The starting design was a nanobody of 119 residues directed at a Roadblock/LAMTOR2 domain-containing protein from a Patescibacteria bacterium. All structures here were computed, and every change in binding is a prediction rather than a measurement. Numbering runs sequentially along each chain, not by an antibody scheme.

Target: MNQEAKEKKEKFQKIILSIITELIEPKKICVIVLANGRYVGIKTTEKDEEKLLKDGLFNNIKKTIVDISNKIYGKGTVTINLRGTF

Starting design: QVQLVESGGGLVQPGGSLRLSCAASGSISSLIAVGWYRQAPGEQRESVASMNFLGGTRYADSVKGRFTISRDNAKNTVALQMNSLKPEDTAVYYCHAKFLRDDEVEEYWGQGTQVTVSS

The nanobody sat on a mostly helical surface. In CDR1, Ile32 and Ala33 rested against the target's Glu22. In CDR2, Asn52, Phe53 and Leu54 together covered the target's Ile19, Leu23 and Asn60, while Arg58 paired with its Glu25. CDR3 placed Leu100 and Val105 on the target's Ile15, and formed salt bridges from Lys98 to its Glu22 and from Asp103 and Glu104 to its Lys11.

## Candidate 1

N52H+L54S, in CDR2, ranked far better than the start and became the best design so far. Asn52 had touched only the target's Leu23; histidine also reached Glu22 and Ile61 and hydrogen-bonded to the backbone of Ile19. Leu54 had leaned on the target's Asn60, whereas serine bonded to it through its own backbone and settled against Leu57 and Ile61. The binder's Phe53 gained Ile61 too. A polar ring beside a smaller neighbour probably seated the loop more closely, though neither edit was tested alone.

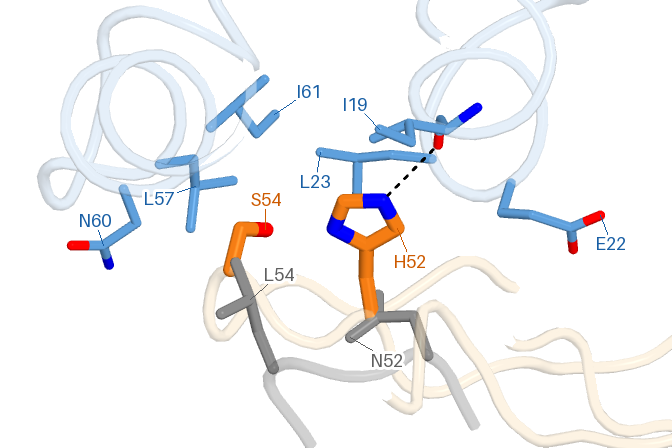
N52H+L54S near the target's Ile19, Leu23, Asn60 and Ile61, with old side chains gray, new ones orange and target residues blue. Dashes in these pictures mark polar contacts in a single prediction; the text goes by what most predictions agree on, which may be fewer bonds.

## Candidate 2

With V34I+V105L the modelled interface improved, and both edits were carried forward. Position 34 in CDR1 had no lasting target contact either way. In CDR3, Val105 had only grazed the target's Ile15 and Ser18, and the longer leucine lay against both. Salt bridges also appeared from the binder's Asp102 and Glu104 to the target's Lys71 and Lys11, respectively. Leucine's reach is a plausible cause, but an indirect effect of Ile34 remains possible.

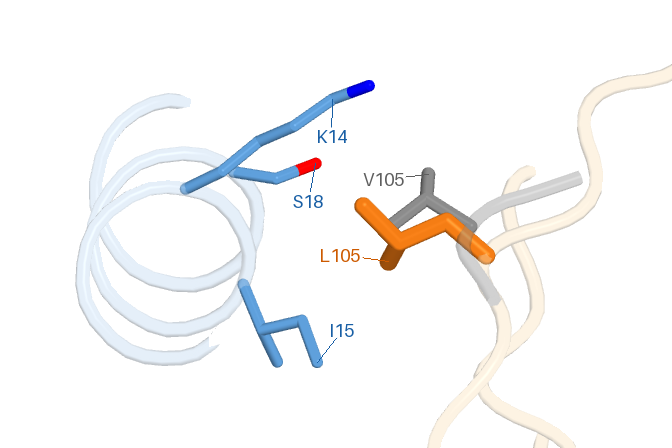
V105L beside the target's Lys14, Ile15 and Ser18.

## Candidate 3

L100Y+D102W, in CDR3, left the ranking about the same and was not kept. Tyrosine retained leucine's contacts with the target's Ile15 and Ile68 and added Thr64. Tryptophan lay against the target's Lys71, replacing aspartate's salt bridge. The binder's Thr57 and Lys98 lost hydrogen bonds, so gains and losses may have cancelled.

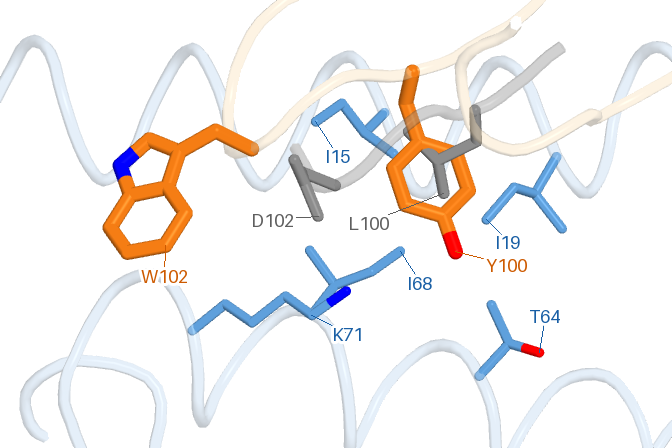
L100Y+D102W with the target's Ile15, Thr64, Ile68 and Lys71.

## Candidate 4

G55V+G56N ranked far worse and was dropped. Both CDR2 glycines had skimmed the target's Leu57, and Gly56 also Leu23. The edited binder could not be placed reliably. Glycine allows tight turns and close approach, and the loop may have needed either.

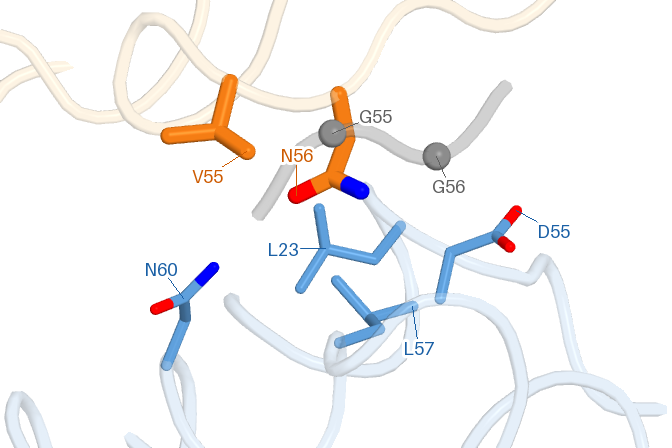
G55V+G56N near the target's Leu23, Asp55, Leu57 and Asn60.

## Candidate 5

The predicted effect of D103L was positive, making this the best design so far. Aspartate at this CDR3 position had formed a salt bridge with the target's Lys11; leucine lay against Lys71 and Ile72 instead. The gain came even though the binder's Asp102 lost its bridge to Lys71 and Leu105 left Ile15. Covering an isoleucine and the hydrocarbon stem of a lysine was apparently worth more than those charge pairs.

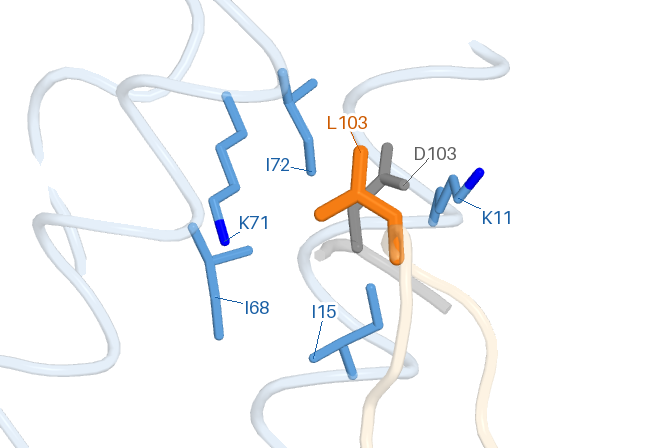
D103L among the target's Lys11, Ile15, Ile68, Lys71 and Ile72.

## Candidate 6

L103G ranked worse, so leucine stayed. Glycine gave up the contact with the target's Lys71 and Ile72 and merely brushed Lys11 and Ile15. This suggests that leucine contributed through its own side chain, beyond removing a charge.

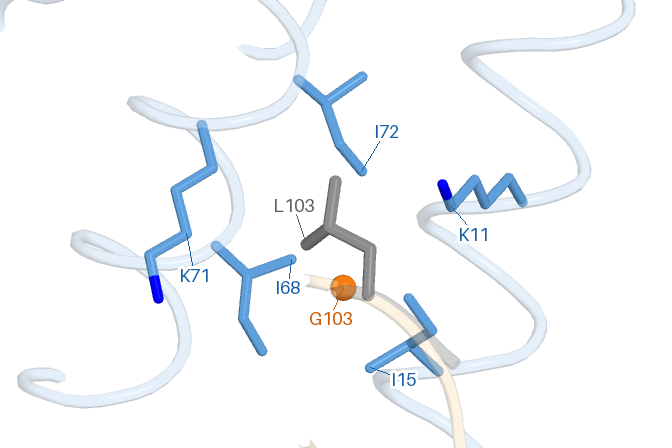
L103G with the target's Lys11, Ile15, Lys71 and Ile72.

## Candidate 7

Under H52I+L103M the modelled interface deteriorated sharply, and the pair was discarded. Ile52 touched the target's Ile19, Leu23, Asn60 and Ile61, but its side chain could not reproduce histidine's hydrogen bond. The binder's Phe53 came away from Ile19 and Ile61. Met103 kept the target's Ile72 but exchanged Lys71 for Lys8 and Lys11. The disturbed CDR2 is a likely cause, although methionine may have contributed.

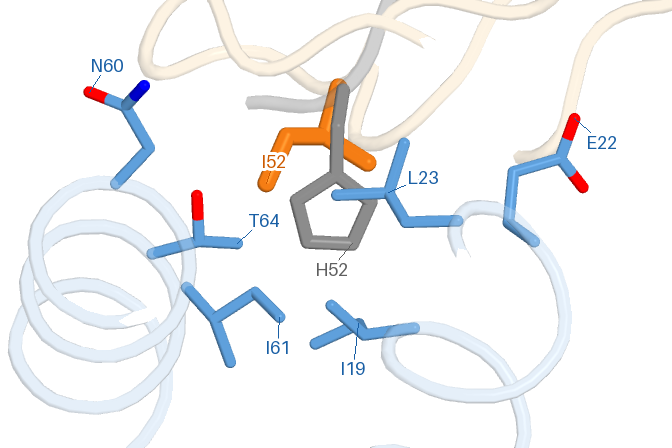
H52I, with the old binder laid onto the new pose, near the target's Ile19, Leu23, Asn60 and Ile61.

## Candidate 8

T57Y made no appreciable difference to the ranking and was not adopted. Both residues at this CDR2 position bonded to the target's Lys51 through their backbone, which probably explains why a much larger side chain mattered little.

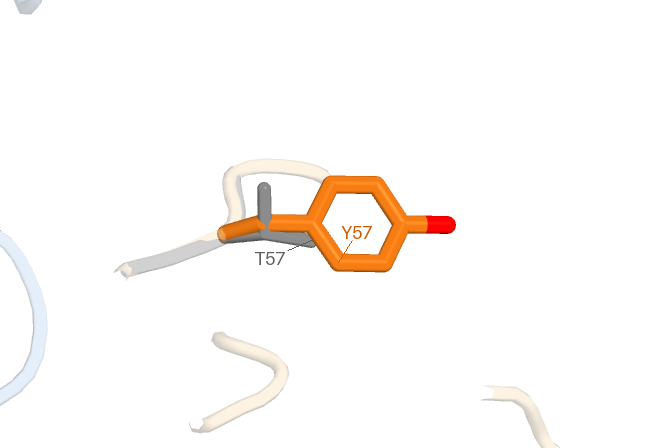
T57Y, with no target residue close enough to be drawn.

## Candidate 9

H52N+L103G had a strongly negative predicted effect and was set aside. Asn52 bonded to the backbone of the target's Glu22 instead of Ile19 and did not reach Ile61. The binder's Phe53 lost Ile61 and Thr64, and Gly103 again lacked leucine's contact with Ile72. Since L103G alone had cost less, the further drop suggests that histidine mattered in its own right.

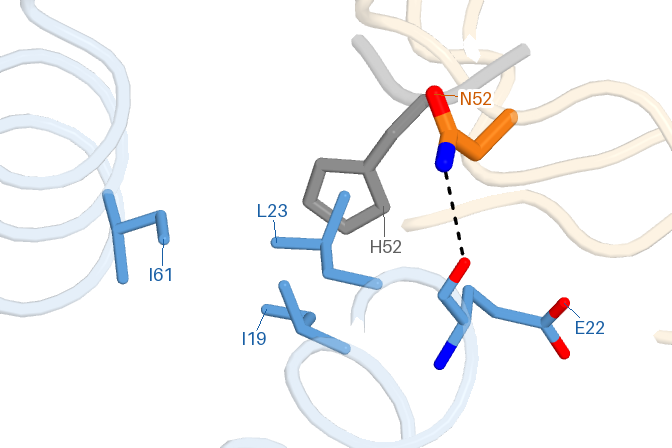
H52N beside the target's Ile19, Glu22, Leu23 and Ile61.

## Candidate 10

I32A+F53S ranked far worse and went no further. Ile32 had rested on the target's Ile19, and Phe53 had spanned Ile19, Ile61 and Thr64. With both shortened, no dependable binding arrangement emerged, plausibly because too little hydrophobic surface remained to cover that patch.

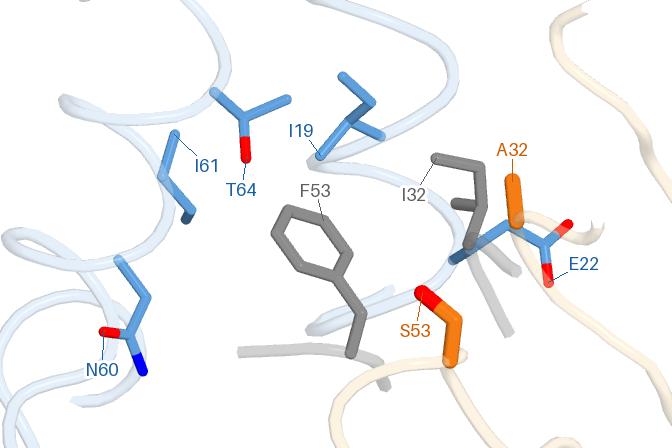
I32A+F53S near the target's Ile19, Ile61 and Thr64.

## Candidate 11

For G56P+L103F the predicted effect was strongly negative, and neither edit was retained. The binder's position became uncertain, leaving no new contacts to interpret. Proline may have constrained CDR2 where glycine passed the target's Leu23 and Leu57, or phenylalanine may have fitted poorly in leucine's place against Lys71 and Ile72.

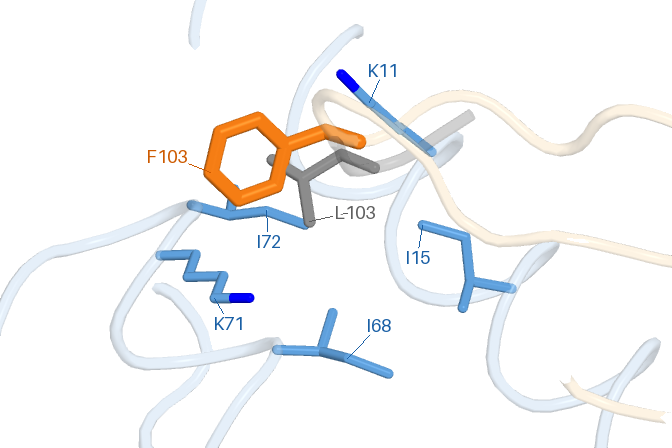
L103F with the target's Ile15, Ile68, Lys71 and Ile72.

## Candidate 12

H52E+T57V caused a large deterioration in the modelled interface and was rejected. Of histidine's target partners, glutamate kept only Leu23. Val57 lost the bond to the target's Lys51, and the binder's Phe53 left Ile19 and Ile61. A negative charge among hydrophobic residues and near the target's Glu22 was probably unfavorable, though valine's share is unknown.

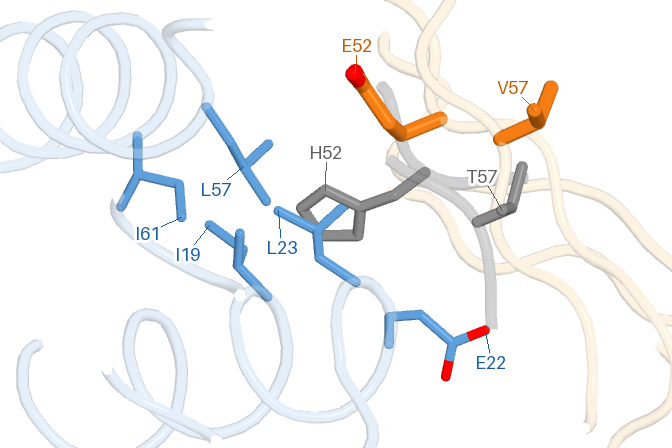
H52E+T57V near the target's Ile19, Glu22, Leu23, Leu57 and Ile61.

## Candidate 13

I32K+H52N ranked far worse than the best design so far, which stood. No trustworthy complex was obtained. Both replaced residues had engaged the target's Ile19, so introducing a charge there while removing histidine's hydrogen bond may have undermined the same anchor from both sides.

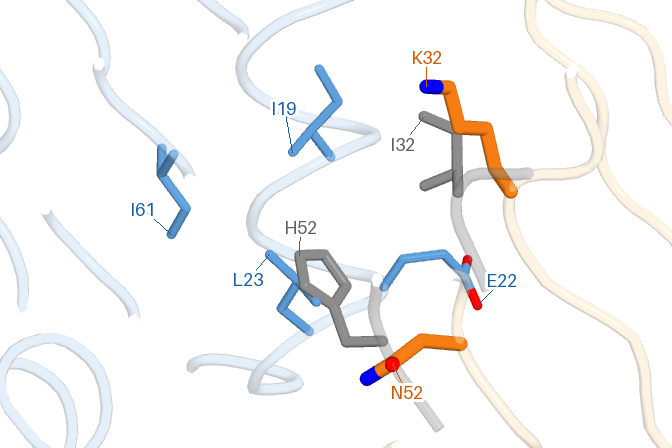
I32K+H52N with the target's Ile19, Glu22, Leu23 and Ile61.

## Candidate 14

The predicted effect of I32F was negative, and isoleucine remained. Phenylalanine kept the contact with the target's Ile19 and added Ser18, while the binder's Arg58 gained Ile24. These contacts do not explain the decline; the ring may simply have suited the space less well.

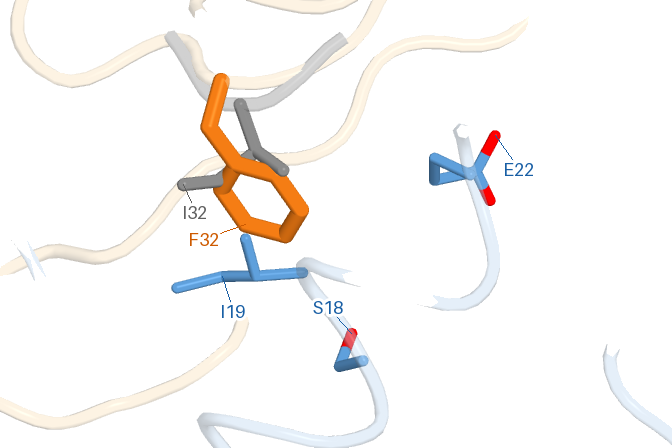
I32F beside the target's Ser18, Ile19 and Glu22.

## Candidate 15

A33R+G56R ranked far worse and was not carried forward. Arg33 added a salt bridge to the target's Glu22, which alanine had simply touched, and Arg56 pressed against Leu57, which glycine had skimmed. However, the binder's His52 and Phe53 both lost Ile61, and Ser50 lost its bond to the Glu22 backbone. The added bulk may have displaced CDR2.

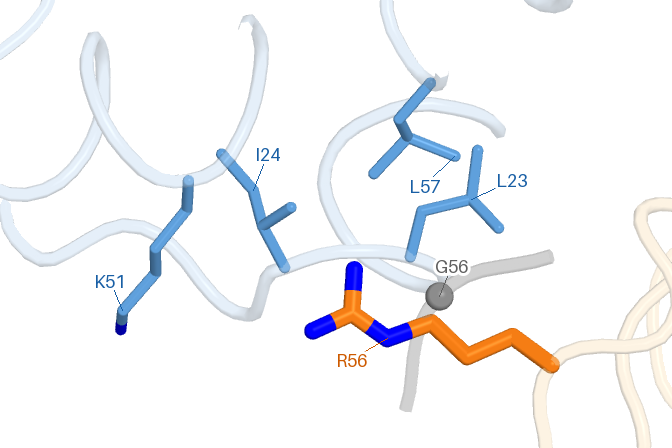
G56R near the target's Leu23, Ile24, Lys51 and Leu57.

## Candidate 16

With S54D+G55N the modelled interface deteriorated greatly, and both edits were dropped. Asp54 only grazed the target's Leu57 and Asn60, losing serine's hydrogen bond and its contact with Ile61. Asn55 lacked even glycine's light touch on Leu57, and the binder's His52 no longer bonded to Ile19. Either a charge beside hydrophobic residues or an altered turn could have unseated the loop.

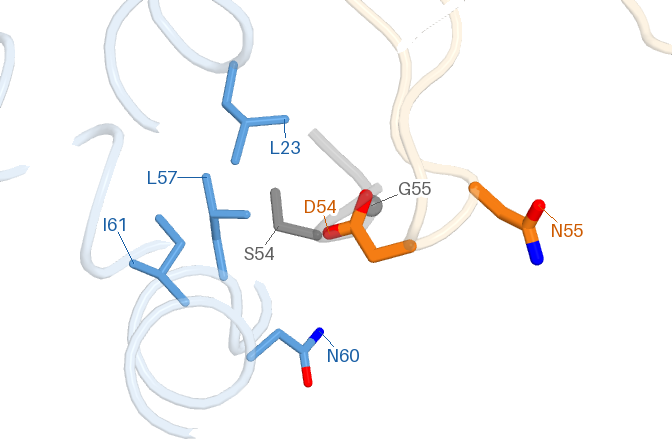
S54D+G55N with the target's Leu23, Leu57, Asn60 and Ile61.

## The best design and what the target wants

Candidate 5 was the best overall, carrying V34I+N52H+L54S+D103L+V105L. It ranked far better than the start, and its interface was predicted with confidence.

Final design: QVQLVESGGGLVQPGGSLRLSCAASGSISSLIAIGWYRQAPGEQRESVASMHFSGGTRYADSVKGRFTISRDNAKNTVALQMNSLKPEDTAVYYCHAKFLRDLELEEYWGQGTQVTVSS

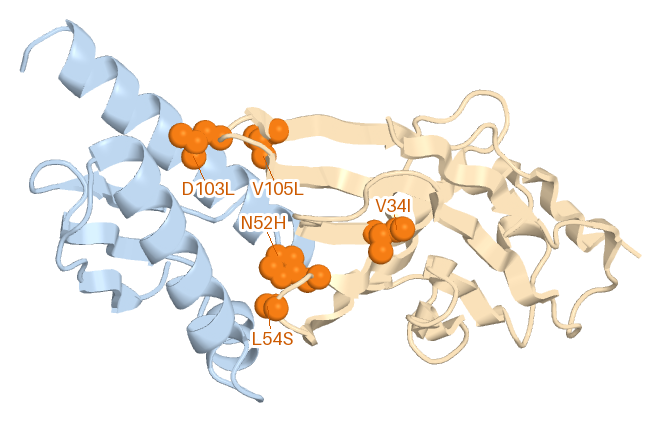
The whole final complex, with the target pale blue, the binder pale orange and side chains that differ from the start as orange spheres.

The predictions favor a CDR2 seated closely on the target's Ile19, Leu23, Leu57 and Ile61. That meant histidine at binder position 52, combining ring contact with a hydrogen bond to the Ile19 backbone, phenylalanine at 53 and a small, neutral serine at 54. Beside them, Ile32 covered the target's Ile19, while Ala33, Ser50 and Lys98 engaged its Glu22.

In CDR3 they favor medium-sized aliphatic side chains: Leu100 on the target's Ile15 and Ile68, Leu103 on Lys71 and Ile72, and Leu105 on Lys14 and Ser18. The binder's Glu104 supplied a salt bridge to Lys11. Position 57 tolerated tyrosine, and positions 100 and 102 accepted aromatics together, without predicted benefit.

The predictions argue against phenylalanine at 32 and against glycine or aspartate at 103. Every candidate that replaced His52, Gly55 or Gly56 also ranked far worse, although each carried another edit. Added charge or bulk around CDR2 is best treated with caution, especially when it draws His52 or Phe53 away from the target's Ile19 and Ile61.